Designing a nanobody against a Fodinibius DUF4325 protein

A tryptophan, the only one in the target sequence, sits in a loop just past the end of a helix. Around it in this DUF4325 domain-containing protein from Fodinibius lies our site, made of helices and loops bearing lysines, histidines and small polar residues.

The target sequence: MSIFDKHINLRKEFDVSALNNRATAKKLVKRITSSWVNTVVLDFSDIEFASRSFLDELNSHLPHIDKEVKKTNMNASVKEMDELVQQPKDQFDSTFTKTESELLTF

The starting nanobody: QVQLVESGGGLVRPGGSLRLSCAASGSISSFLYMGWYRQAPGKQRELVARIFDNGRTKYADSVKGRFTISRDNAKNAVYLQMNSLKPEDTAVYYCNAYDLESSSEDYWGQGTQVTVSS

Predicted structure:
């Protein structure tokens, strides 16, 4: 990790262990863009849960930020949800997948 | 919805200058960035310049040192000062904005023609 990278610990930044909503994601994006350095590390240490809505909102903005944004220290369930929200949706747009999705909790 | 209206395009000789303006129909304070793209006939639209809400800027390599983007939040406008214009700068120039509150949508103006010709 470069000493010039910006490190944002999400547990400390938001004083929560669960990242629940789109409003929190928008606040994080503004925090990332306020940094003057080109690389920002998001540290998910001690984050127990991140909702689909939080991760979807965050990821939708990342291509519009002229910075390298790295996510680190995600637990398995947060990482799985982060990967899920980044999948191409038009490939799996089916009404019949709803039942299995409803059974998937973190 | 915010509307973006460009002005200031025209015909200019090589080496000349133009100033493009982009006026927004509402406040630009929530925009993560505003900027300019251009598209020449038969070519893909390309980024020219972008200015972020914290004042940070980005320029295409082909325009660095010749073009300057600026932002006036009080007038809800962004400007592109284009100096040392070349025939290669001939294109339709589009104002663009990204609004964090409307999430995932770019706003686009209808474009203004810039022609650099002797």
């Amino acid at each position: 990790m470069s000493i010039f990278d910006k490190h944002i610990n999400l547990r400390k930044e938001f004083d929560v262990s669960a990242l629940n909503n789109r409003a929190t994601a928008k606040k994080l994006v503004k925090r990332i863009t306020s940094s003057w350095v080109n690389t920002v590390v998001l540290d998910f240490s001690d984050i127990e849960f991140a909702s689909r809505s939080f991760l979807d909102e965050l990821n939708s903005h990342l291509p519009h930020i002229d910075k390298e944004v790295k996510k680190t220290n995600m637990n398995a369930s947060v990482k799985e949800m982060d990967e899920l929200v980044q999948q191409p949706k038009d490939q799996f747009d089916s009404t019949f997948t709803k039942t299995e999705s409803e059974l998937l909790t973190f | 919805q915010v509307q973006l209206v460009e002005s200031g395009g025209g015909l200019v000789r090589p080496g000349g200058s133009l100033r493009l303006s982009c006026a927004a129909s509402g406040s630009i304070s929530s925009f993560l960035y505003m900027g300019w793209y251009r598209q020449a006939p038969g070519k893909q639209r390309e980024l020219v310049a972008r200015i972020f809400d914290n004042g940070r800027t980005k320029y295409a390599d082909s325009v660095k040192g010749r073009f300057t983007i600026s932002r006036d939040n009080a007038k809800n406008a962004v400007y592109l000062q284009m100096n040392s214009l070349k025939p290669e700068d001939t294109a339709v120039y589009y104002c663009n904005a990204y609004d964090l509150e409307s999430s995932s949508e770019d706003y686009w103006g209808q474009g203004t023609q810039v022609t650099v010709s002797s």

Numbering is sequential along each chain and follows no antibody scheme. Every structure and every change in binding here is computed, not measured. Mutations are always in the binder, and each mutant is built on the incumbent, the best design so far.

We begin with Y33Q in CDR1 and L100H in CDR3. The starting design has no reliable pose, so neither old residue has known contacts. The pair renders the binder less potent in the prediction. The mutant cannot be placed reliably either, leaving no structural explanation.

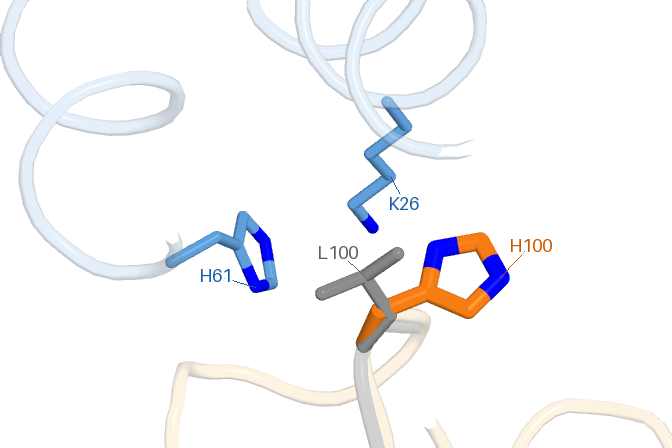
L100H near target Lys26 and His61, with the old binder laid onto the new pose; the old side chain is gray, the new one orange and the target blue. These views use one predicted model apiece and draw its polar contacts as dashes; the text goes by what most predictions agree on, which may be fewer bonds.

Next come N54S in CDR2 and S103G in CDR3, again without known contacts. Predicted affinity is higher, and both are carried forward. A pose now emerges, with binder Ser54 against target Ser34 and Gly103 making no lasting contact. A small side chain may fit better at 54, though the two effects cannot be separated.

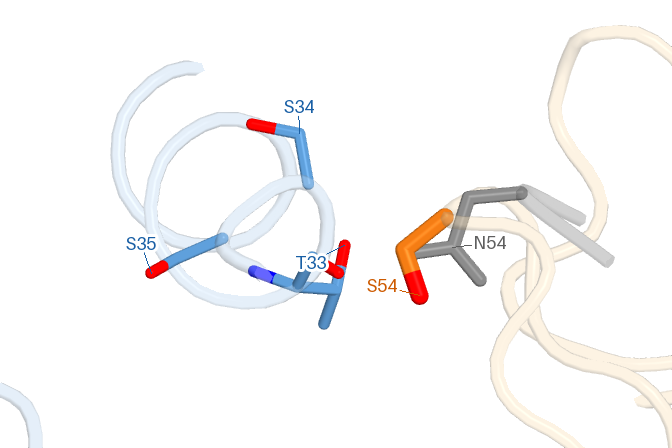
N54S with target Thr33, Ser34 and Ser35.

Consider L32T, D53E and G55Y. Binder Leu32 rests on target Val29 and Thr33, Asp53 forms a salt bridge with Lys30 and a hydrogen bond to Thr33, and Gly55 grazes Trp36. With these mutations in place, modelled binding is much weaker. The pose becomes uncertain; lost nonpolar surface, an overlong acid or a crowding ring could each be responsible.

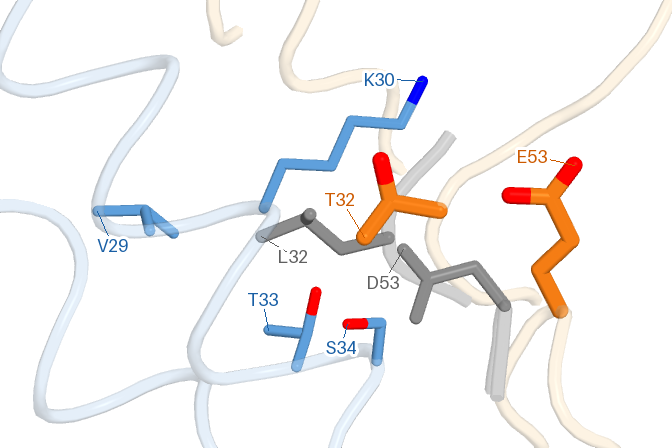
L32T and D53E with target Val29, Lys30, Thr33 and Ser34.

K58R changes a CDR2 lysine that only brushes target Asp66. Set against the incumbent, this mutant is predicted to be an equivalent binder, and it is not kept. Arginine brushes Asp66 just as lightly, so exchanging positive charges seems to add nothing.

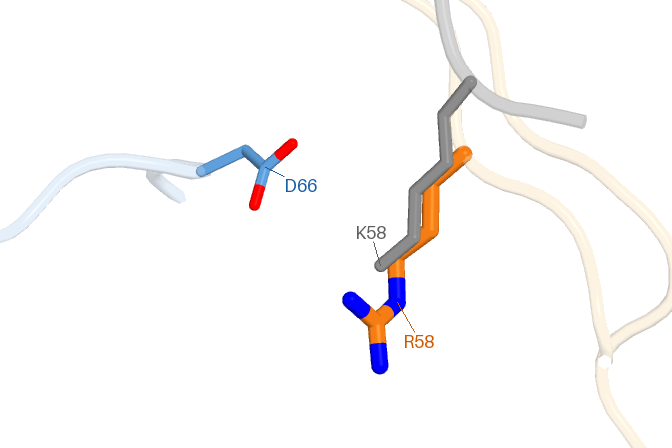
K58R with target Asp66.

Now take L32I, Y98A and S104T. Binder Leu32 lies on target Val29 and Thr33. In CDR3, Tyr98 hydrogen-bonds to target His61 and packs against His64, while Ser104 has no steady partner. The mutations render the binder far less potent in the model. No dependable pose remains, and removing a ring that serves two histidines is a plausible cause.

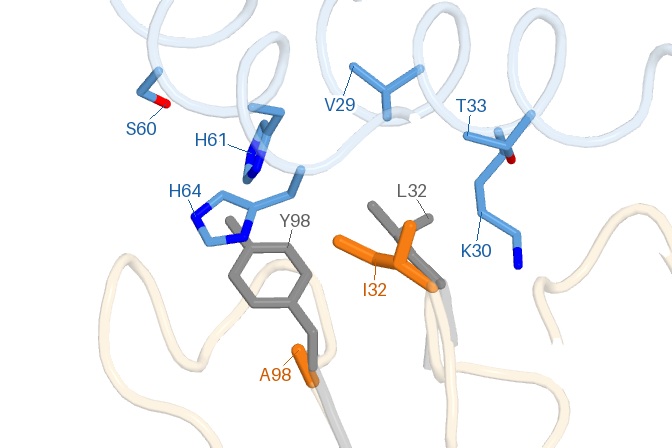
L32I and Y98A, laid onto the earlier pose, with target Val29, Lys30, Thr33, Ser60, His61 and His64.

The next mutant combines Y33F, F52Y and K58N. Binder Tyr33 packs against and hydrogen-bonds to target His64, Phe52 leans on Asp66, and Lys58 skims that same aspartate. Computed affinity is higher, making this the incumbent. Phe33 hardly reaches His64, but Tyr52 packs on Thr33 and Asp66, and both Tyr52 and Asn58 hydrogen-bond to Asp66. Two new donors around one carboxylate are a likely benefit.

The pose also shifts. Binder Arg56 gains a hydrogen bond to the backbone of target Ser35, and Ser104 gains one to His61. Binder Leu32 leaves Val29, and two hydrogen bonds go: Asp53 to target Thr33, and the backbone of binder Ser29 to target Lys30.

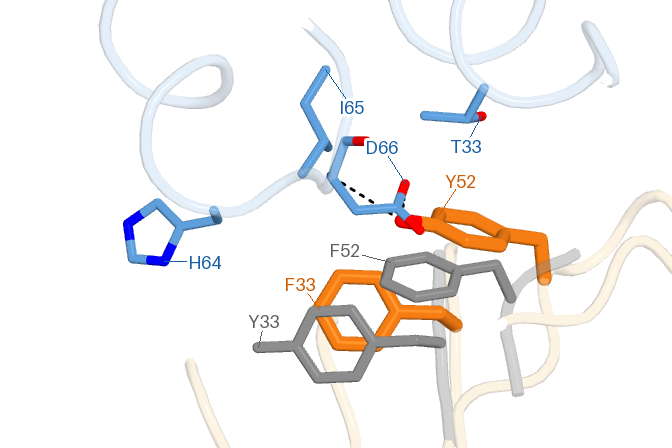
F52Y and Y33F with target Thr33, His64, Ile65 and Asp66.

Turn to L32Y, R56L and N58S. Binder Leu32 now contacts target Lys30 and Thr33, and Asn58 bonds to Asp66. Arg56 bonds to the Ser35 backbone and lies against Trp36, close to the like charge of Lys67. With this trio in place, predicted binding is much weaker. The pose is unresolved. Leucine relieves the repulsion but has no side-chain donor, and serine may fall short of Asp66.

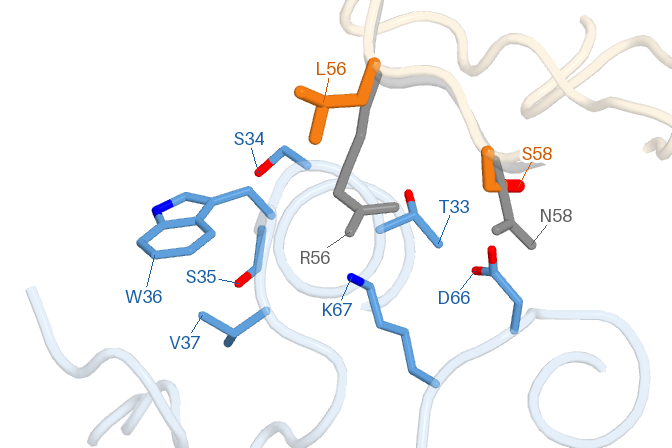
R56L and N58S, laid onto the earlier pose, with target Thr33 through Val37, Asp66 and Lys67.

Y98F, L100F and S104T all fall in CDR3. Binder Tyr98 packs on both target histidines, Tyr98 and Ser104 hydrogen-bond to His61, and Leu100 nestles among Val29, Lys30 and His61. This mutant is computed to be a far weaker binder than the incumbent. It has no trustworthy pose, perhaps because position 98 loses its hydroxyl or a rigid ring fits poorly at 100.

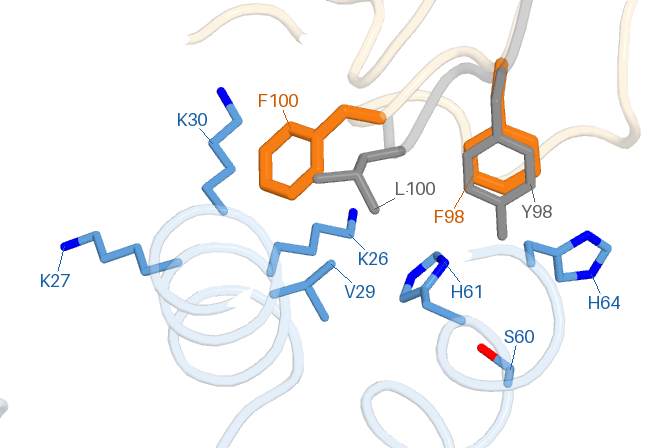
L100F and Y98F, laid onto the earlier pose, with target Lys26, Lys27, Val29, Lys30, Ser60, His61 and His64.

S54G, N58R and S104Q replace binder residues that touch target Ser34, Asp66 and His61, respectively. They render the binder less potent by prediction. Arg58 packs on Asp66 and forms a salt bridge with it, but Gly54 and Gln104 make no steady contact, and Tyr52 stops packing on Asp66. The new charge pair apparently cannot repay those losses.

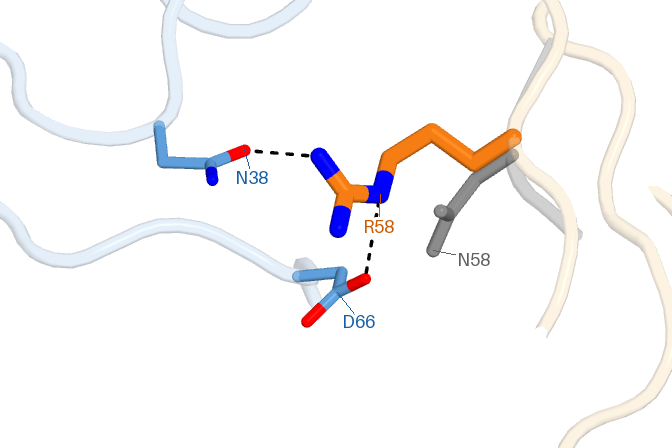
N58R with target Asn38 and Asp66.

F33Y and E101W follow. Binder Phe33 grazes target His64, and Glu101 in CDR3 forms a salt bridge with Lys26. Modelled affinity is far lower, and the pose is no longer defined. Since an earlier incumbent tolerated Tyr33, suspicion falls more on trading the acid for a bulky ring.

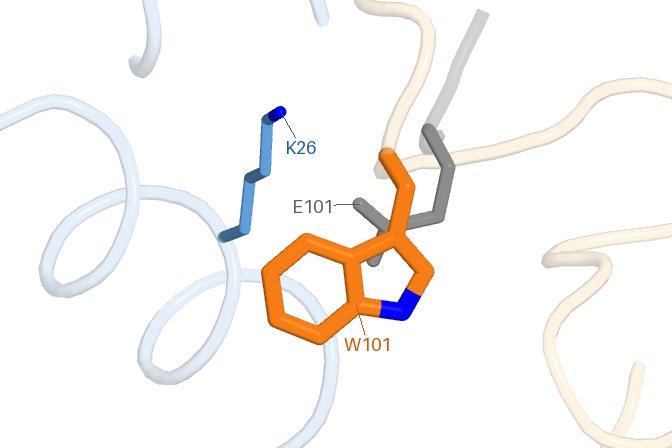
E101W with target Lys26.

Now consider D53G and S104H. Binder Asp53 pairs with target Lys30, and Ser104 bonds to His61. With both mutations in place, binding is expected to be weaker. Gly53 has no lasting contact and His104 only skims target Ser60, although Leu32 regains Val29. The missing salt bridge is a likely cost.

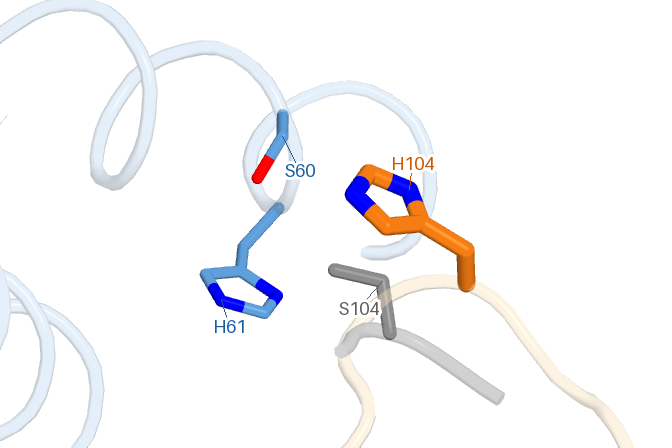
S104H with target Ser60 and His61.

L100N and S104Y alter the leucine lying among target Val29, Lys30 and His61, and the serine bonded to His61. Against the incumbent, this is a much weaker binder in the model, with no credible pose. A polar amide probably suits valine and the carbon stem of lysine poorly, and tyrosine may crowd position 104.

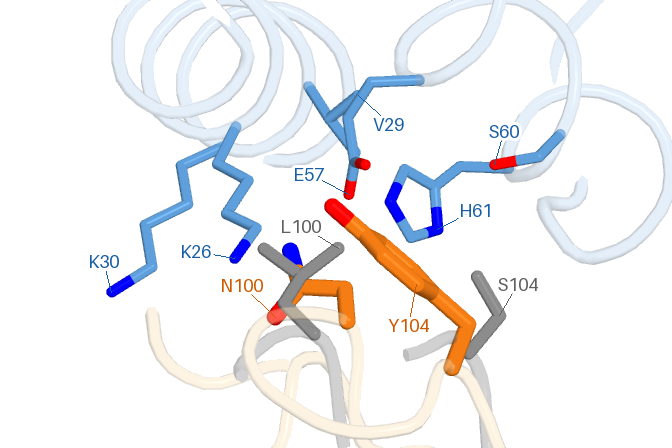
L100N and S104Y, laid onto the earlier pose, with target Lys26, Val29, Lys30, Glu57, Ser60 and His61.

Next are Y52W, Y98L and S104K. Binder Tyr52 contacts target Thr33 and Asp66, Tyr98 covers both histidines, and Ser104 bonds to His61. The mutations render the binder far less potent in the prediction. It cannot be placed with confidence, possibly because three hydrogen-bonding hydroxyls disappear together.

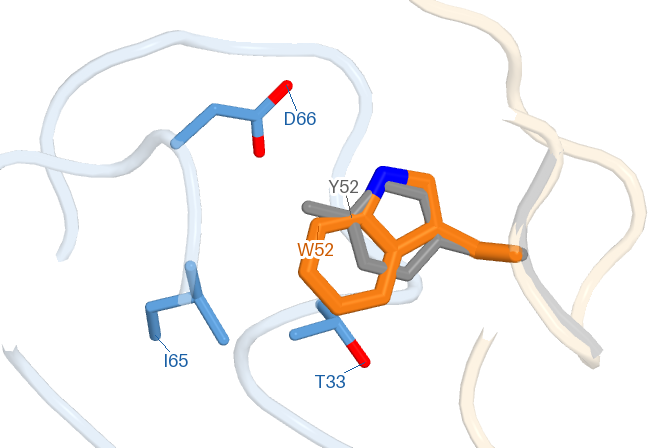
Y52W, laid onto the earlier pose, with target Thr33, Ile65 and Asp66.

E105V changes a CDR3 glutamate with no regular target contact. Predicted affinity is similar, and the incumbent stays. Valine finds no partner either, which probably explains why so different a side chain matters so little.

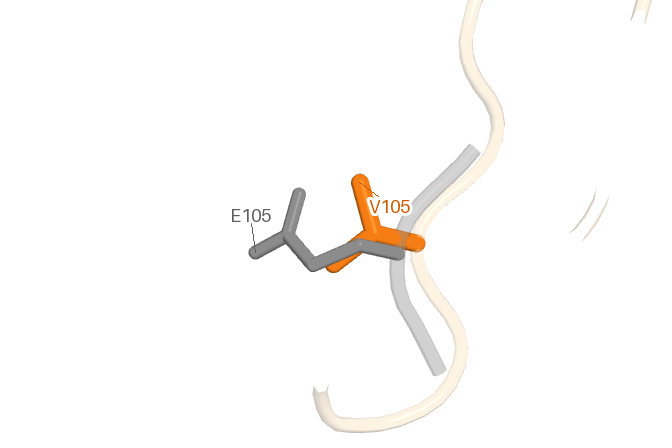
E105V, with no target residue close enough to draw.

Take S30I in CDR1 with S104G. Binder Ser30 has no steady contact, while Ser104 hydrogen-bonds to target His61. With these in place, computed binding is stronger, and both are kept. Ile30 also has no steady contact and Gly104 merely brushes His61. Binder Glu101 swaps its salt bridge to target Lys26 for a hydrogen bond from its own backbone. The contacts do not explain the gain, though glycine may let the loop settle differently.

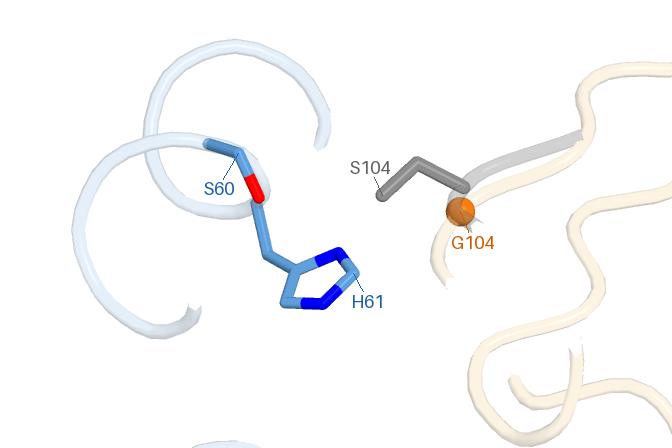
S104G with target Ser60 and His61.

D106Q replaces a CDR3 aspartate that has no lasting partner. This mutant is predicted to be a stronger binder and becomes the incumbent. Gln106 just reaches target His64. The mutation acts alone and earns the credit, but so light a touch suggests that removing the charge may also matter.

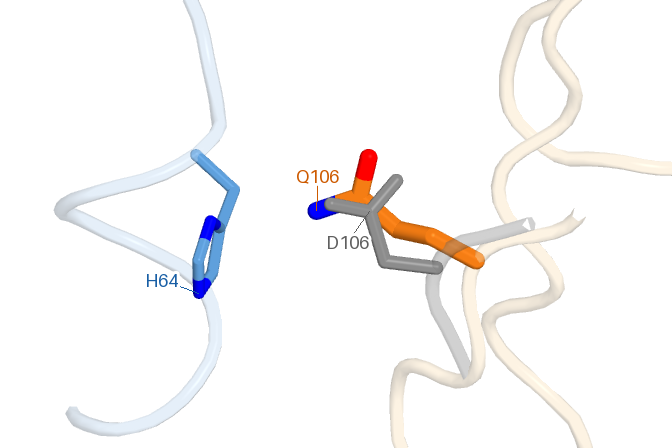
D106Q with target His64.

Consider Y52N, N58G and L100T. Binder Tyr52 packs on target Thr33 and Asp66, bonding to both the side chain and backbone of Asp66. Asn58 also bonds to Asp66, and Leu100 touches Lys26, Val29, Lys30 and His61. The mutations render the binder far less potent in the model. No reliable pose survives, presumably because smaller residues weaken two contact patches at once.

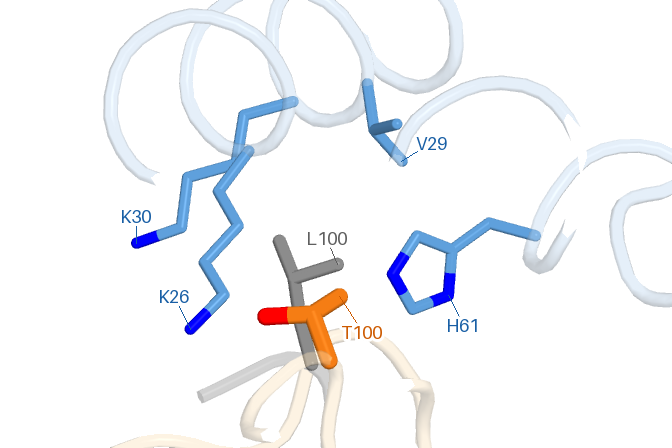
L100T, laid onto the earlier pose, with target Lys26, Val29, Lys30 and His61.

The best design overall carries S30I, Y33F, F52Y, N54S, K58N, S103G, S104G and D106Q. It is predicted to bind far better than the start, although its interface is modelled with only moderate confidence.

Its sequence: QVQLVESGGGLVRPGGSLRLSCAASGSISIFLFMGWYRQAPGKQRELVARIYDSGRTNYADSVKGRFTISRDNAKNAVYLQMNSLKPEDTAVYYCNAYDLESGGEQYWGQGTQVTVSS

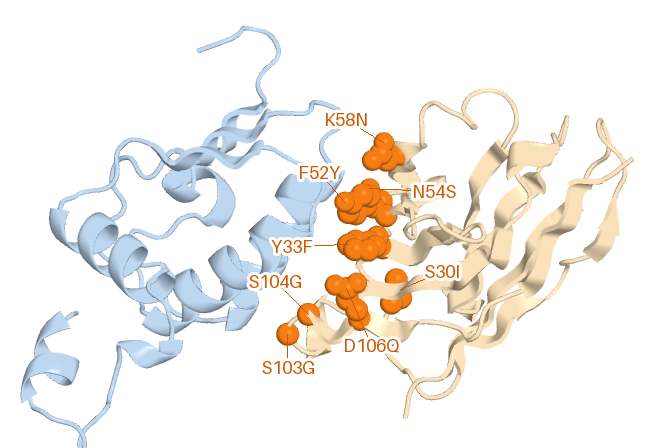
The final complex, with the target pale blue, the binder pale orange and side chains that differ from the start as orange spheres.

What does this target want? The predictions favor a CDR2 that surrounds target Asp66 with donors: binder Tyr52, Asn58 and Arg56, which now forms a salt bridge there. Arg56 also lies on target Trp36 and bonds to the backbone of Thr33 and Ser35, while Arg50 bonds to the backbone of His64. Along the helix before the tryptophan, they favor binder Asp53 opposite Lys30, a small serine at 54 against Ser34, and Leu32 on Thr33.

In CDR3, they favor Tyr98 for its ring and hydroxyl at the target histidines, and Leu100 as a nonpolar contact among Lys26, Val29, Lys30 and His61. Binder Glu101 sits beside target Lys26, glycine or serine suits 104, and glutamine is preferred to aspartate at 106.

The predictions discourage replacing Tyr52, Tyr98 or Leu100, removing the acid at 53, and adding bulk at 101 or 104. Most of these changes were tested only in combination, so the advice is firmer for each contact patch than for any one residue.